User: How can an antibody grip a site where greasy side chains sit among exposed backbone and an acidic glutamate? The target is a MIP18 family-like domain-containing protein, and the binder is an antibody Fv.

Target sequence: MTKRQVEAVLRGVMDPELGVNIVDLGLIYKIEINEQETMSKVRIVMTLTTPGCPLGGWFVDKVTEAVAEGLKLDKSQVTVEISFDPPWNQELMSEEAKAQLGF

Starting design: VH: EVQLVESGGGVVQPGGSLRLSCAASGFDFSASTMHWVRQAPGKGLEWVSVIYYFLGIKYYADSVKGRFSISRDDSKNSLYLQMNSLRTEDTALYYCAKQTVDYDSDSSSPSFFMAVWGQGTTVTVSS VL: QSVLTQPPSASGTPGQRVTISCSGSSSFNDNNNINWYQQLPGTAPKLLIYSNNKRPSGVPDRFSGSKSGTSASLAISGLQSEDEADYYCAARISPKKFVFGGGTKLTVL

Expert: It has to cover nonpolar surface without leaving polar groups buried and unpaired. The site includes loop residues P16, E17, L18, T49, T50 and F103, and helical residues L55, W58 and L101. Target residues carry no prefix, while H: and L: mark the binder's heavy and light chains, each numbered sequentially. All structures and binding effects here are computed, and only experiments could confirm them.

User: What happens with H:Y53R, H:F54Y and H:L55S in CDR-H2?

Expert: The design scores far below the start and is dropped. Originally H:Y53 touches T50, C53 and P54, H:F54 lies against L18, L25, T49 and W88, and H:L55 meets W88, Q90, M93 and F103. No reliable pose emerges afterward. Making this stretch more polar may spoil its packing, but no single change can be blamed.

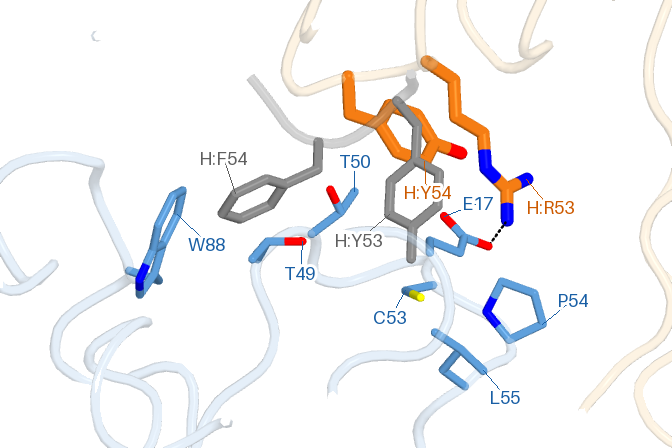
H:F54Y and H:Y53R near target E17, T49, T50, P54 and W88, with old side chains gray, new ones orange and target residues blue. These views use one predicted model apiece and draw its polar contacts as dashes; a bond that most other predictions lack is treated as absent in the text.

User: And H:P110V, in CDR-H3?

Expert: It is predicted to boost binding and becomes the current lead. Proline touches only P16, whereas valine also reaches W58, and H:V101 now meets P54 and L55. Removing the proline ring may let the loop settle against this nonpolar patch.

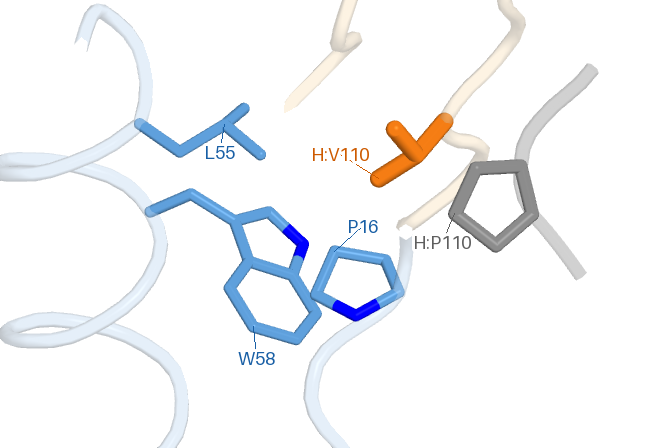
H:P110V with target P16, L55 and W58.

User: The next step combines H:T33D, H:F54I, H:V101L and L:F28L. How does it fare?

Expert: It comes out ahead in the prediction, and all four changes carry forward. The contacts do not readily explain why. H:D33 replaces a hydrogen bond to E17 with a nearby like charge, H:Q99 loses its bond to E17, and H:I54 keeps only L18 and T49 from phenylalanine's broader reach. H:L101 still meets P54 and L55, while L:28 has no stable contact either way. New contacts, from H:Y103 to the W58 backbone and L:P95 to E17, may compensate.

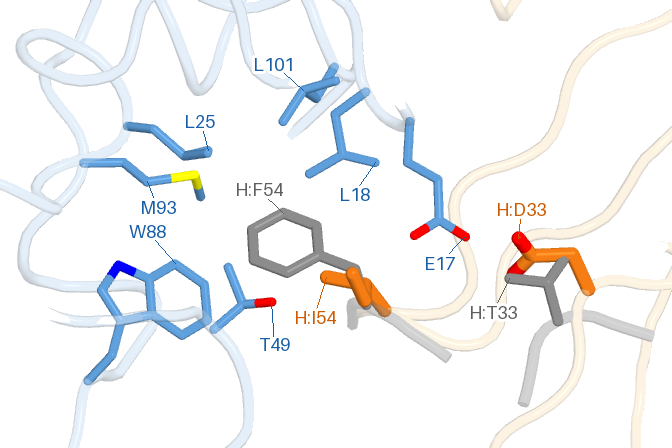
H:F54I and H:T33D with target E17, L18, L25, T49, W88, M93 and L101.

User: What about H:Y53H, H:I57L and H:Y103I?

Expert: Together they score above the current lead and replace it. H:H53 hydrogen-bonds to T50, where tyrosine only packed, and H:L57 reaches F103 as well as L101. H:I103 keeps L55 but gives up tyrosine's contacts with G57, W58 and D61. H:Y59 and L:K96 gain hydrogen bonds to the backbones of L101 and Q100, respectively. The fit around that helix may improve, though the credit belongs to the group.

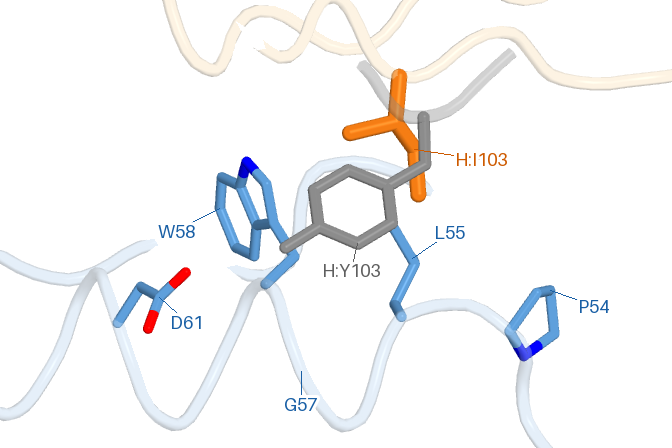
H:Y103I with target P54, L55, G57, W58 and D61.

User: Does L:N29M, in CDR-L1, matter?

Expert: It scores about level with the current lead and is not kept. Neither side chain holds a steady contact with the target, and a new touch between H:I103 and W58 brings no evident benefit.

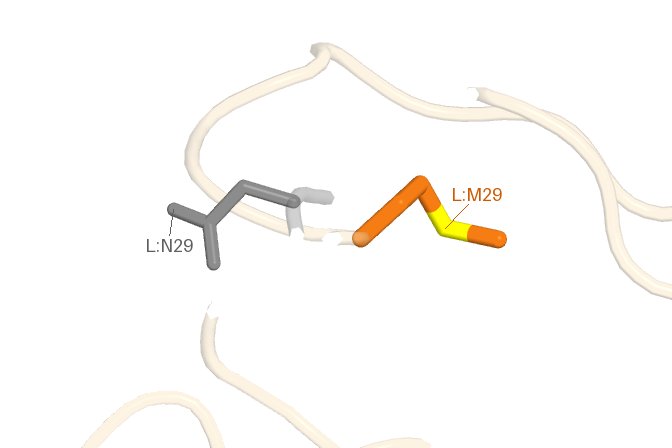
L:N29M, with no target residue close enough to draw.

User: How about L:R92Y, in CDR-L3?

Expert: This change is predicted to diminish binding, so arginine stays. L:R92 hydrogen-bonds to the backbones of P16 and E17. Tyrosine keeps the E17 bond and packs there, but loses P16. New bonds from H:Q99 to E17 and from L:S94 to the E17 and G19 backbones do not make up the difference. Arginine's multiple donors and positive charge probably suit this acidic loop better.

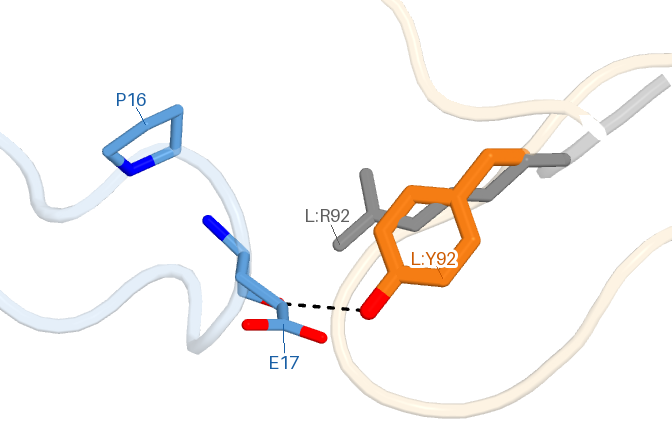
L:R92Y with target P16 and E17.

User: What do H:Y52H, H:L55G and H:S108P do together?

Expert: They come out far behind in the prediction and are discarded. In the current lead, H:Y52 rests against E17, H:L55 covers the W88 and F103 patch, and the H:S108 backbone hydrogen-bonds to W58. The variant has no dependable pose, so the loss cannot be traced to any one of them.

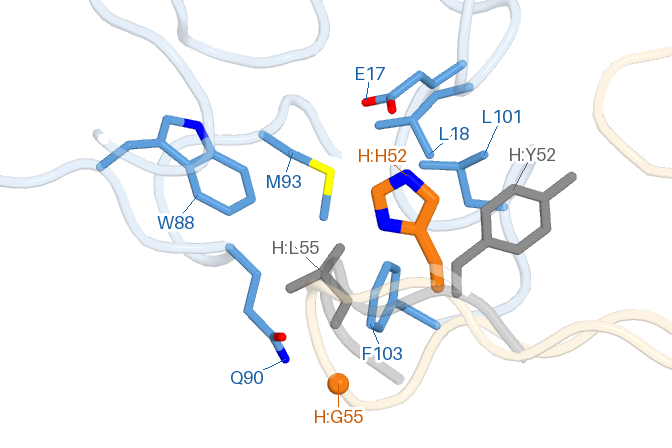
H:L55G and H:Y52H with target E17, L18, W88, Q90, M93, L101 and F103.

User: And H:L55F alone?

Expert: It scores below the current lead, which stands. Phenylalanine meets the same W88, Q90, M93 and F103 as leucine, so the contacts do not account for the drop. A larger, rigid ring may simply fit less comfortably, even among aromatic neighbors.

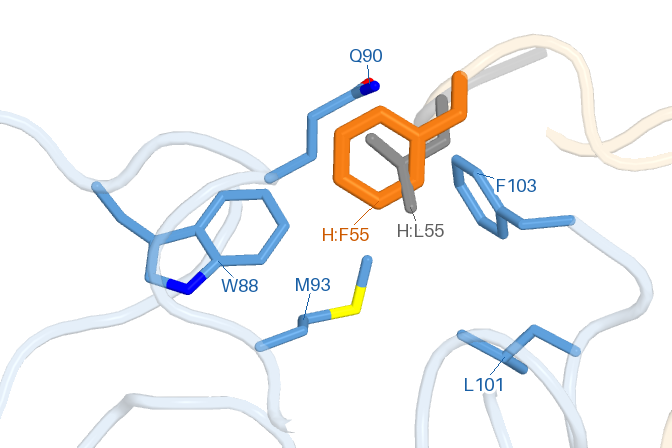
H:L55F with target W88, Q90, M93, L101 and F103.

User: What does H:L57Y do in the same loop?

Expert: It is predicted to diminish binding sharply and is set aside. Tyrosine keeps L101 and F103 and adds L18, while H:L55 loses M93. The bulky ring may displace its neighbors, or its hydroxyl may sit poorly in these nonpolar surroundings.

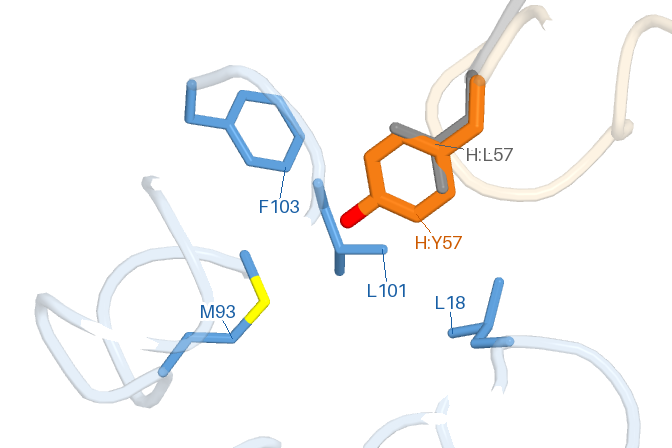
H:L57Y with target L18, M93, L101 and F103.

User: Suppose H:I54L is paired with H:L55F?

Expert: The pair scores far below the current lead and is not adopted. H:L54 adds L18 to the T49 contact, and H:F55 keeps leucine's partners. Since H:L55F alone costs less, H:I54L appears to add a penalty in this setting, perhaps because its different branching crowds the loop.

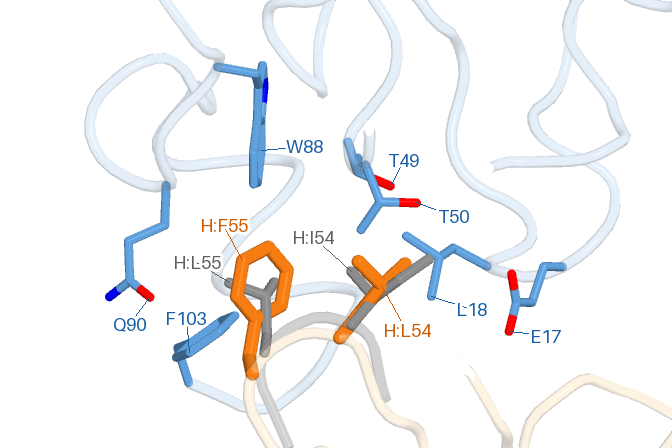
H:L55F and H:I54L with target E17, L18, T49, T50, W88, Q90 and F103.

User: How does a step with H:D33Y and L:R92I turn out?

Expert: It falls far behind in the prediction, leaving the current lead in place. The changes remove the like charge beside E17, but also the arginine that bonds to the P16 and E17 backbones, and no trustworthy pose results. Losing arginine plausibly contributes, as L:R92Y suggests, though tyrosine's bulk could too.

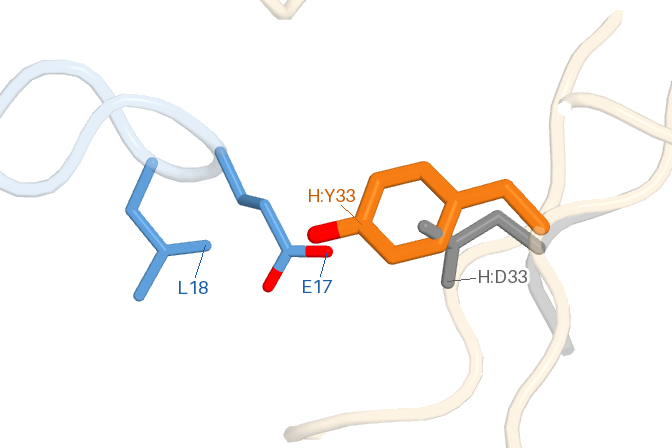
H:D33Y with target E17 and L18.

User: What of H:L55G, H:S108G and L:P56A?

Expert: The prediction is essentially a tie, and none is retained from this step. H:G55 only grazes Q90 and F103, H:G108 keeps the backbone bond to W58, and L:56 makes no lasting contact either way. H:Y52 gains L18, while H:H53 gains a bond to T49 and packing against T50. Leucine at H:55 is therefore dispensable in this combination, possibly because its neighbors compensate.

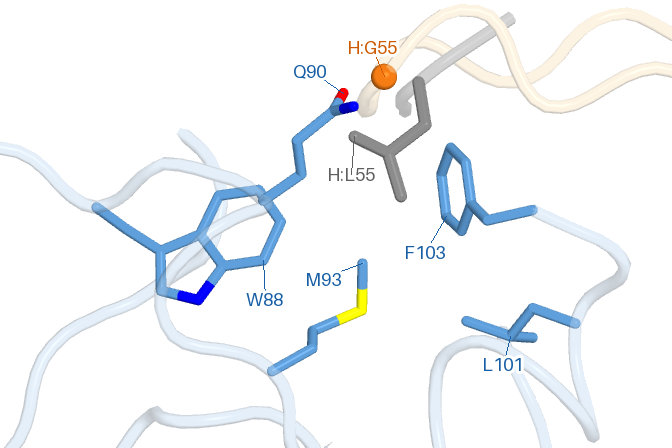
H:L55G with target W88, Q90, M93, L101 and F103.

User: And H:G56H with H:S108G?

Expert: This pair is predicted to boost binding and becomes the current lead. The contacts offer little explanation: H:56 has no steady target partner before or after, H:G108 preserves the W58 bond, and H:L55 loses M93. A shift in loop shape or flexibility is possible, but neither change is isolated.

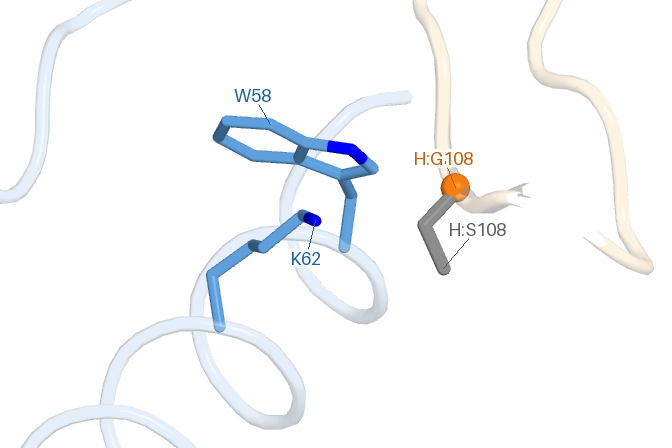
H:S108G with target W58 and K62.

User: What follows from H:D33S, H:L101F, H:G108P and L:N29M?

Expert: The combination scores far below the current lead and is dropped. H:S33 and H:Q99 gain hydrogen bonds to E17, H:F101 keeps P54 and L55, H:I103 gains W58, and L:M29 still lacks a stable contact. However, H:P108 loses the W58 bond and merely brushes K62, and H:H53 loses its bond to T50. Proline may distort CDR-H3, although the accompanying changes leave that uncertain.

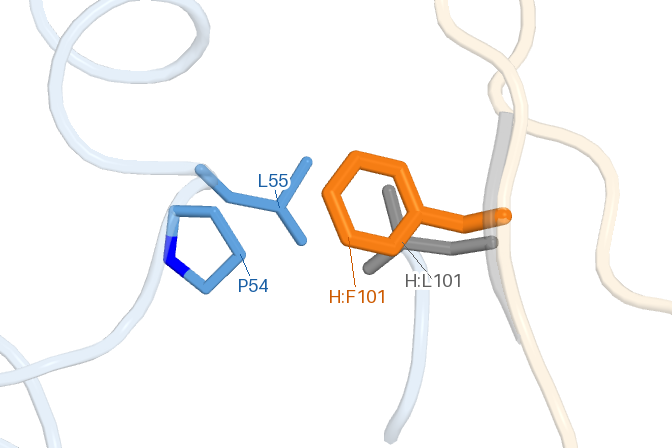
H:L101F with target P54 and L55.

User: How does H:Y52R do?

Expert: It comes out behind in the prediction, so tyrosine remains. Arginine still packs against E17 and adds a bond to its backbone, but forms no salt bridge. Meanwhile H:Y59 loses its bond to the L101 backbone, and L:P95 loses E17. The tyrosine ring may help hold these neighbors in place.

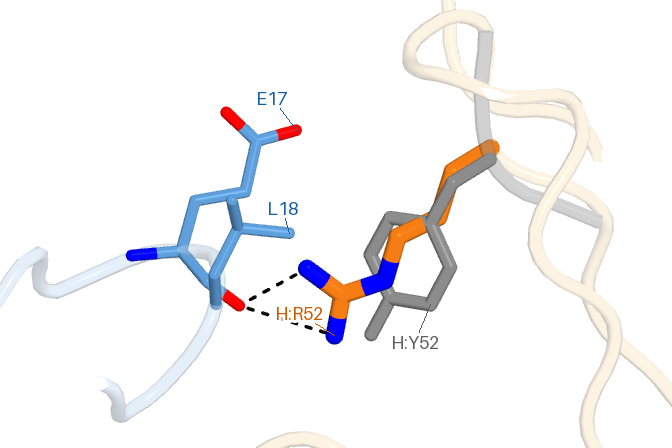
H:Y52R with target E17 and L18.

User: Which design is best overall?

Expert: It is the one reached with H:G56H and H:S108G, which scores far above the start and has a confidently modelled interface. It also carries H:T33D, H:Y53H, H:F54I, H:I57L, H:V101L, H:Y103I, H:P110V and L:F28L.

Final design: VH: EVQLVESGGGVVQPGGSLRLSCAASGFDFSASDMHWVRQAPGKGLEWVSVIYHILHLKYYADSVKGRFSISRDDSKNSLYLQMNSLRTEDTALYYCAKQTLDIDSDSGSVSFFMAVWGQGTTVTVSS VL: QSVLTQPPSASGTPGQRVTISCSGSSSLNDNNNINWYQQLPGTAPKLLIYSNNKRPSGVPDRFSGSKSGTSASLAISGLQSEDEADYYCAARISPKKFVFGGGTKLTVL

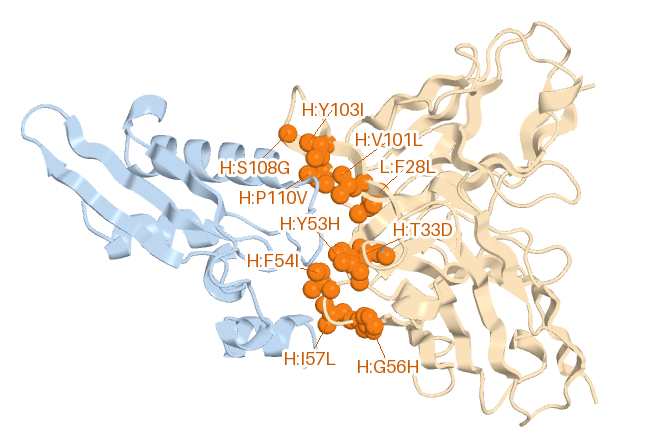
The whole final complex, with the target pale blue, the binder pale orange and side chains that differ from the start as orange spheres.

User: So what does this target want from a binder?

Expert: The predictions favor aliphatic side chains on its nonpolar patches. In CDR-H2, that means H:I54 at T49, H:L55 at W88 and F103, and H:L57 at L101 and F103. In CDR-H3, H:V110 covers P16, L55 and W58, supported by H:L101 and H:I103 at L55. Of these, only the valine has its gain isolated.

Around E17, they favor L:R92 as a donor to the backbone, with H:Y52, H:F112 and L:P95 packing alongside. Other polar anchors join H:H53 to T50, the H:G108 backbone to W58, and H:Y59 and L:K96 to the L101 and Q100 backbones. H:D33 persists beside E17, but nothing shows that the like charge helps.

The predictions argue against phenylalanine at H:55, tyrosine at H:57, arginine at H:52 and replacing L:R92. Proline at H:108 and a more polar H:53 to H:55 stretch are also suspect, though both appear only in combined changes. Throughout, a comfortable fit seems to count for more than extra bulk or added contacts.